# Swapping residues in a nanobody against a YozE SAM-like protein

Our target is the YozE SAM-like domain-containing protein from Enterococcus: MQFKEFQEWLETNSTSKEVFLSKWSESQAEKNKKRQPKKRWDEKKVLRSGTEEWKRAVTGAYEKIKAQKGVPKFNGYQIWTDFIDEIGFVEMFDDSINELEFE

Our starting nanobody, numbered sequentially rather than by an antibody scheme: QVQLVESGGGMVQPGGSLRLSCAASGFTFSSYYMSWVRRAPGKGPEWVSYISKDSSKSDYADSVKGRFTISRDNAKNTLYLQMNSLKPEDTALYYCARLIFTAGGGFDFIWGQGTQVTVSS

Every structure and binding effect here is computed, not measured.

## Y32→F/L99→P/F101→I

Introduce Y32→F/L99→P/F101→I and what you get is an improvement in predicted binding. The starting nanobody has no reliable placement on the target, and this one does. In CDR1, F32 rests against the target's D95 and E99. In CDR3, P99 meets target M92, while I101 nestles against target S96, I97 and L100. Nonpolar contact plausibly helps, though this trial cannot apportion credit. This design becomes our reference, the best so far, on which we build.

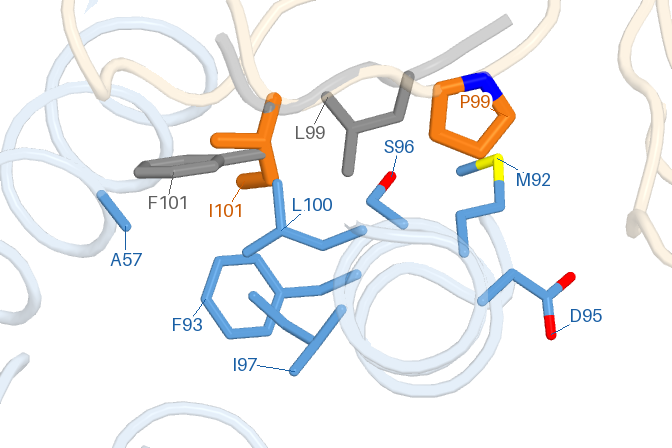
Binder swaps F101→I and L99→P near target M92, S96, I97 and L100, with old side chains gray, new ones orange and target residues blue. Throughout, dashed lines are the polar contacts of just the one model drawn; only those that persist from model to model count as bonds in the text.

## P99→T/I101→Q/G105→Y

Under P99→T/I101→Q/G105→Y, predicted affinity moves sharply downward, and the binder loses its defined position. Polar side chains replace those touching target M92, I97 and L100. A bulky ring also arrives at binder position 105, where glycine makes a backbone hydrogen bond with target A57. Any of these could be responsible. We keep the reference.

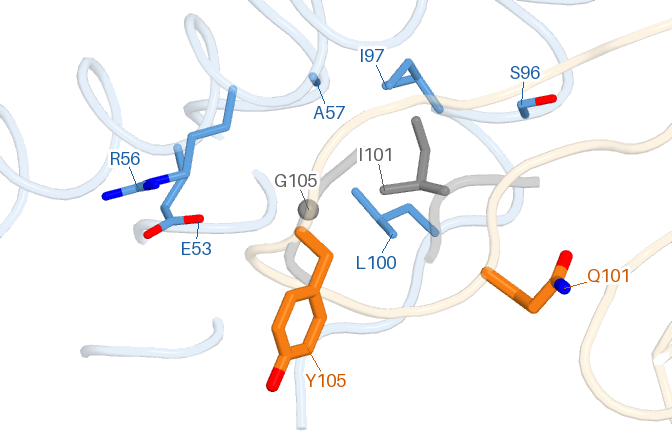
Binder swaps I101→Q and G105→Y, with target R56, A57, I97 and L100.

## S31→H

The predicted change in binding for S31→H is a large increase. This CDR1 serine only grazes target D95 and E99, whereas histidine lies against E99 and hydrogen-bonds to it. Its longer reach probably gives a firmer hold on that acidic side chain. We carry H31 forward.

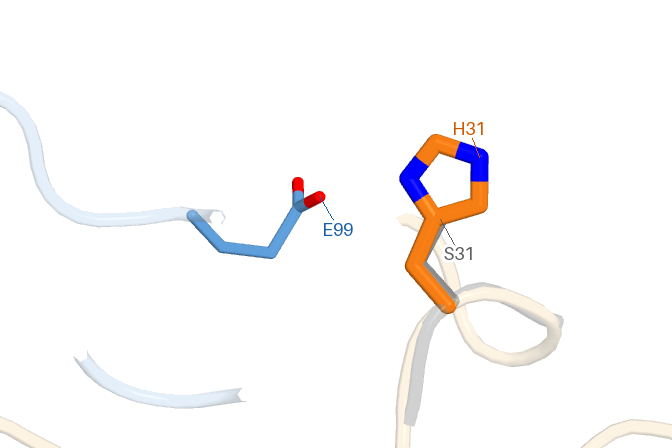
Binder swap S31→H beside target E99.

## G106→F

Introduce G106→F and you get a large improvement in modelled binding. Glycine offers almost nothing to target R56 and A57, but phenylalanine spreads over R56, T59 and G60 on that helix. Next door in CDR3, F107 gains a hydrogen bond from its backbone to that of target A57. Since target G60 has no side chain, it likely leaves room for a large group to lie close. F106 joins the reference.

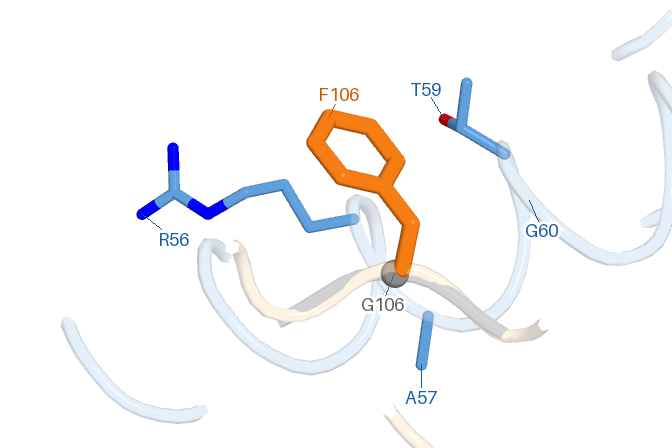
Binder swap G106→F, with target R56, A57, T59 and G60.

## G104→E

Under G104→E, computed affinity hardly moves. You might expect a glutamate in CDR3 to pair with nearby target R56, but it merely brushes that residue, as glycine does. No salt bridge forms, and we retain glycine.

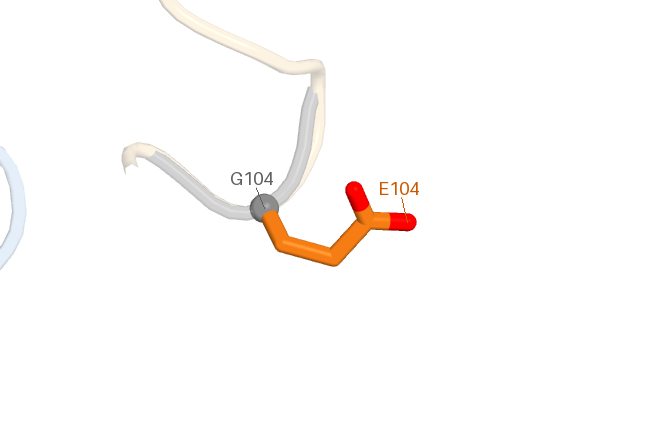
Binder swap G104→E, with no target residue close enough to draw.

## Y50→L/G104→H/F106→Y

For Y50→L/G104→H/F106→Y, the predicted change in binding is a decrease. In CDR2, Y50 covers target E86, I87 and G88; leucine keeps only I87 and adds M92. Binder H104 skims target E53 and R56, and Y106 covers the same patch as phenylalanine.

Elsewhere, binder Y33 gains hydrogen bonds to target G88 and E91 but loses its backbone bond to D95. Binder F32 also leaves D95, and the backbone bond from binder P45 to target Q68 disappears. This rearrangement may cost more than it returns, but we cannot blame one swap. The reference stands.

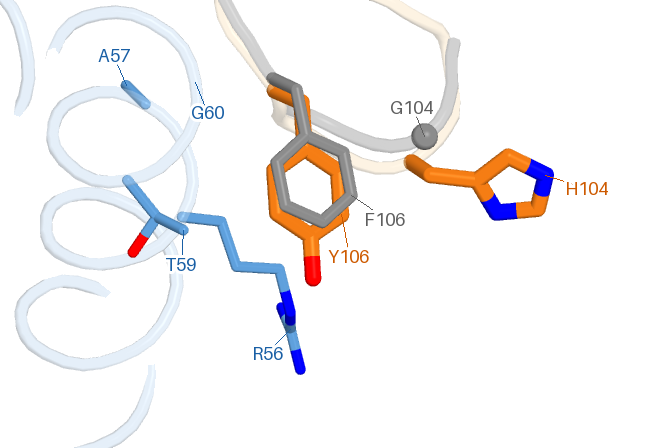
Binder swaps F106→Y and G104→H, with target R56, A57, T59 and G60.

## G104→Q

Introduce G104→Q and you get no real shift in predicted binding. Glutamine, like glycine, stays at the fringe of target R56. The binder's framework W47 trades target E86 for Q68 and F83, and binder F109 picks up target F89, with no apparent net benefit. We leave this swap behind.

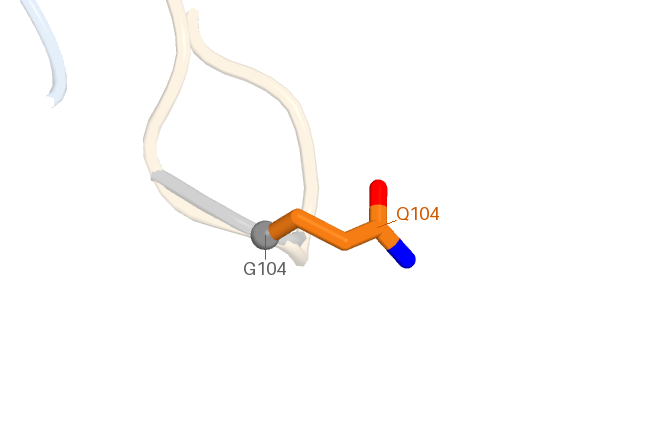
Binder swap G104→Q, with no target residue within drawing range.

## I101→V/F107→N/D108→E

Under I101→V/F107→N/D108→E, expected affinity falls steeply, and no dependable complex emerges. Consider what these CDR3 residues do in the reference. I101 touches target S96, I97 and L100; F107 sits among target G60, A61, F89, F93 and S96; and D108 forms a salt bridge with target K64. Putting a small amide into F107's largely hydrophobic site looks costly, although shortening residue 101 or lengthening residue 108 may also matter. We keep none of them.

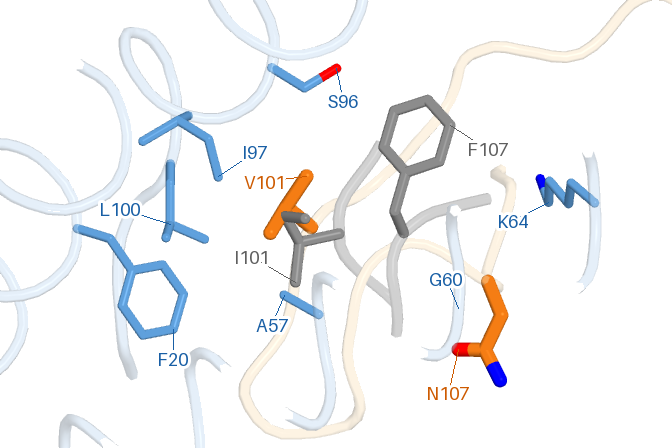
Binder swaps F107→N and I101→V, with target G60, K64, S96, I97 and L100.

## I101→Y/F107→Y/D108→E

The computed change in binding for I101→Y/F107→Y/D108→E is a large decrease. Again the binder cannot be placed with confidence. Tyrosine may be too bulky against target I97 and L100, or its hydroxyl unwelcome beside target F89 and F93. But notice that this trial and the previous one share D108→E, so a disturbed salt bridge to target K64 could contribute to both. The reference is unchanged.

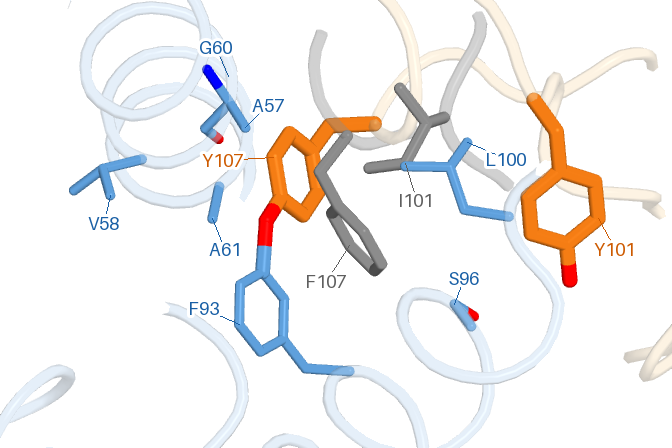
Binder swaps F107→Y and I101→Y, with target G60, A61, F93, S96 and L100.

## G104→K

Introduce G104→K and modelled binding stays about where it is. Lysine has the same marginal contact with target R56 as glycine. Acidic, neutral and basic side chains now give the same answer, suggesting that this position faces mostly solvent. Glycine stays.

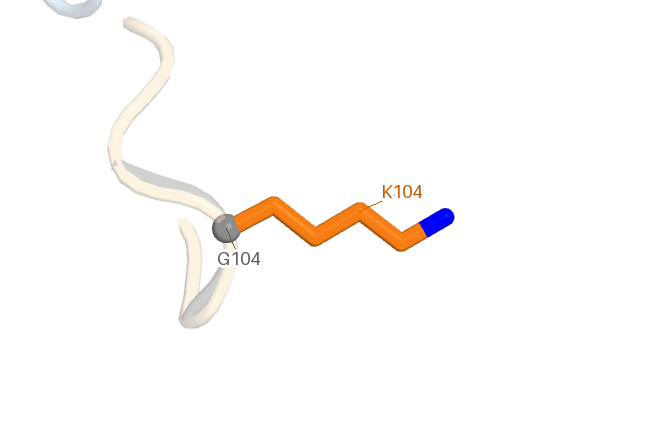
Binder swap G104→K, with no target residue near enough to show.

## F32→H

Under F32→H, predicted affinity drops a long way. Phenylalanine leans on target D95 and E99; histidine keeps the E99 contact and hydrogen-bonds to D95. That sounds attractive, but its binder neighbors suffer: H31 loses its hold on E99, and Y33 loses its backbone bond to D95. New contacts from binder W47 to target Q68 and F83, and from binder F107 to target M92, apparently do not compensate. The phenyl ring may position CDR1 as a whole, and we keep it.

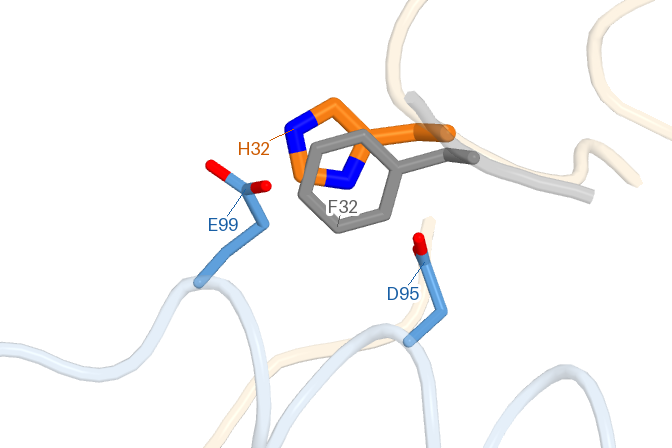
Binder swap F32→H beside target D95 and E99.

## H31→S/F32→Y/I100→T

For H31→S/F32→Y/I100→T, the modelled change in binding is a decrease. Binder S31 still touches target E99, but without histidine's hydrogen bond. Y32 preserves the ring's contacts with target D95 and E99, and binder residue 100 scarcely reaches target S96 in either form. Binder F107 gains contact with target M92. The lost hydrogen bond is a reasonable suspect, given what S31→H does alone, though the other swaps may contribute. We stay with the reference.

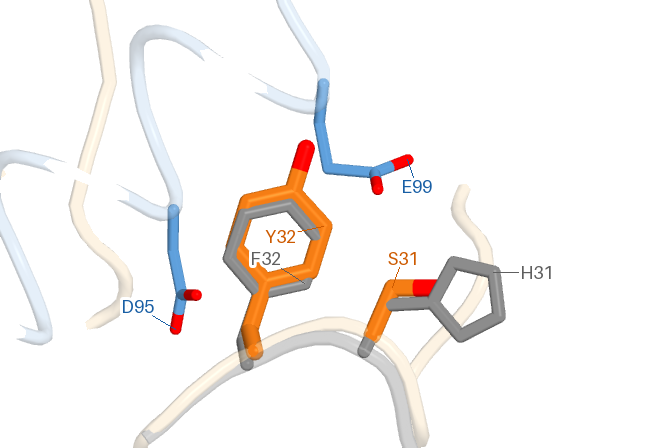
Binder swaps F32→Y and H31→S, with target D95 and E99.

## F106→M

Introduce F106→M and you get essentially the same predicted binding. Methionine lies across target R56, T59 and G60 just as phenylalanine does. So this patch seems to need a sizeable nonpolar cover, which need not be aromatic. F106 remains in the reference.

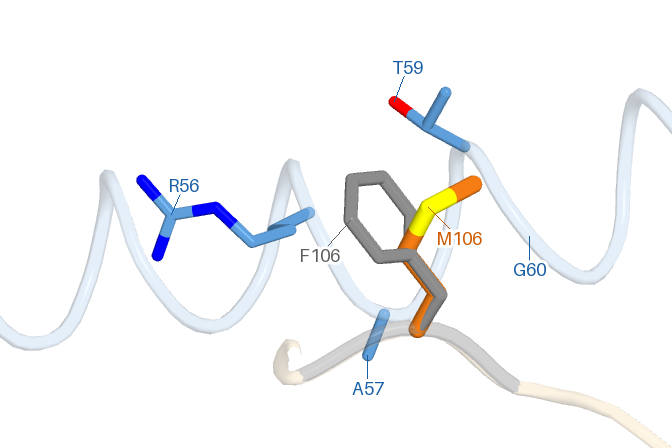
Binder swap F106→M, with target R56, A57, T59 and G60.

## P99→L

Under P99→L, computed affinity moves far downward. Proline sits against target M92, and restoring the starting leucine leaves the binder with no settled placement, even with the other gains present. Leucine is hydrophobic too, so proline's compact ring or its constraint on the CDR3 backbone is probably what counts. We keep proline.

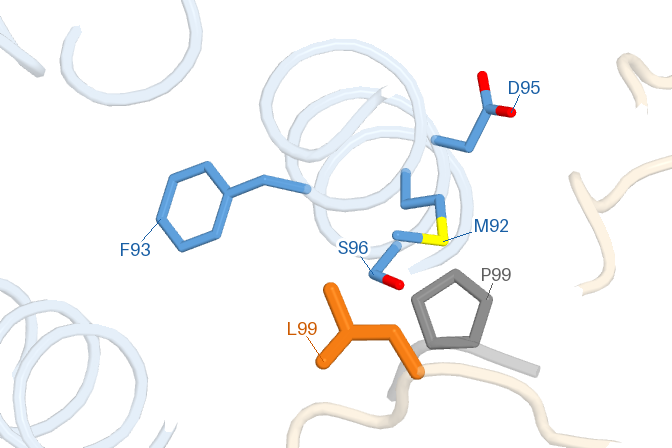
Binder swap P99→L, with target M92, F93, D95 and S96.

## H31→E/K53→Y/D59→S

The predicted change in binding for H31→E/K53→Y/D59→S is next to none. Binder E31 gives up histidine's bond to target E99 and only grazes D95, but binder R98 now forms a salt bridge with E99. In CDR2, Y53 replaces lysine's salt bridge to target D95 with a hydrogen bond and close contact. Binder S59 bonds to the backbone of target E86, which aspartate hardly reaches. Gains and losses plausibly cancel, and the reference holds.

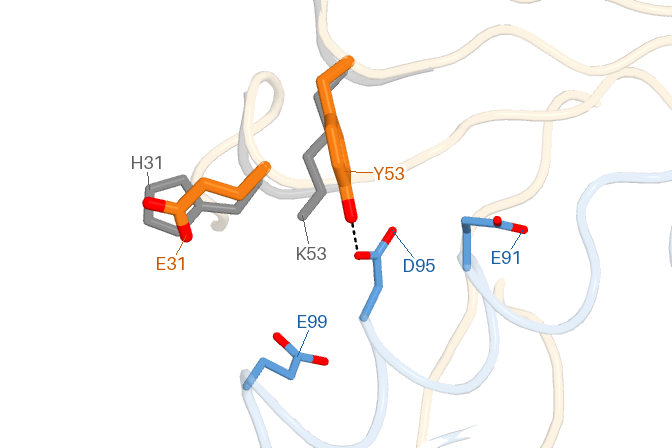
Binder swaps K53→Y and H31→E, with target E91, D95 and E99.

## K57→R

Introduce K57→R and you get no appreciable shift in expected binding. This CDR2 lysine makes only glancing contact with target E91, while arginine forms a salt bridge to it. The contacts do not explain why that brings no benefit. We retain lysine.

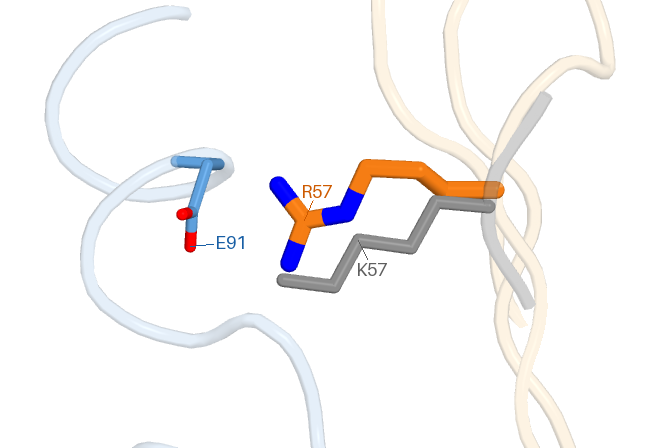
Binder swap K57→R beside target E91.

## P99→V

Under P99→V, predicted affinity falls sharply. Proline's contact with target M92 gives way to a complex too uncertain to interpret. Valine is close to proline in size yet fares like leucine, which points toward ring shape and backbone geometry rather than bulk. Proline stays.

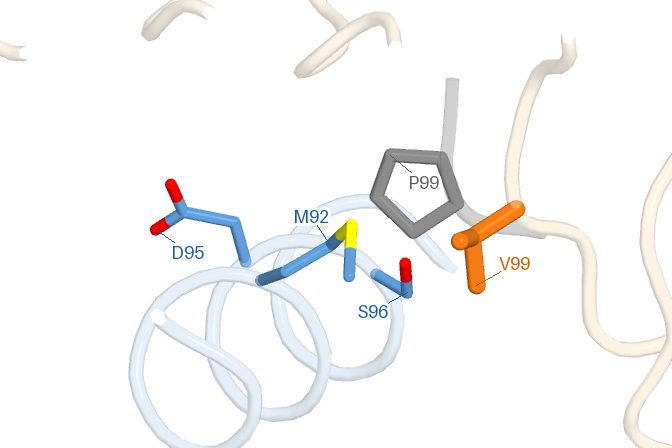
Binder swap P99→V, with target M92, D95 and S96.

## S31→H/Y32→F/L99→P/F101→I/G106→F together

Our best design overall carries S31→H/Y32→F/L99→P/F101→I/G106→F. It is predicted to bind far better than the start, with a confidently modelled interface.

Here is its sequence: QVQLVESGGGMVQPGGSLRLSCAASGFTFSHFYMSWVRRAPGKGPEWVSYISKDSSKSDYADSVKGRFTISRDNAKNTLYLQMNSLKPEDTALYYCARPIITAGGFFDFIWGQGTQVTVSS

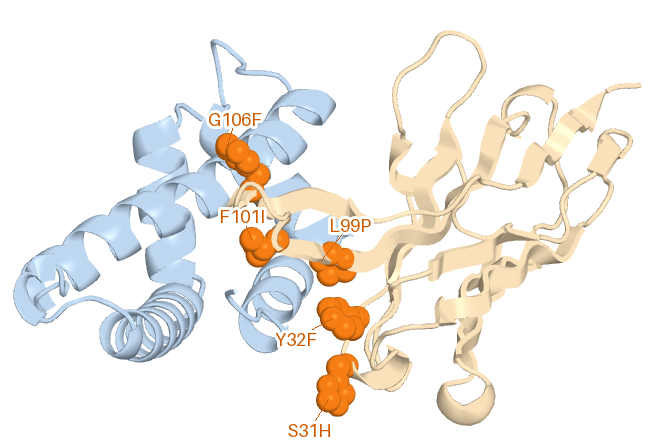
The whole final complex, with the target pale blue, the binder pale orange and side chains that differ from the start as orange spheres.

So what does this target want? In CDR3, the predictions favor proline at 99 against target M92 and a large nonpolar side chain, phenylalanine or methionine, at 106 over target R56, T59 and G60. They also favor keeping I101 and F107 on the target's hydrophobic surface, G105 against target A57, and D108 paired with target K64, although those positions change only in combinations.

Along the target's acidic D95 and E99, the predictions favor hydrogen-bonding histidine at binder position 31 and phenylalanine at 32, supported by Y33 and K53. Other ways of engaging those acids may serve equally well. Binder W47 and Y50 extend the interface with aromatic contacts around target E86 and I87.

The swaps to avoid, by these predictions, are leucine or valine at 99, histidine at 32, and combinations that make 101 or 107 more polar. Expect little from changing the charge at 104, and judge any new hydrogen bond or salt bridge by what happens to the contacts around it.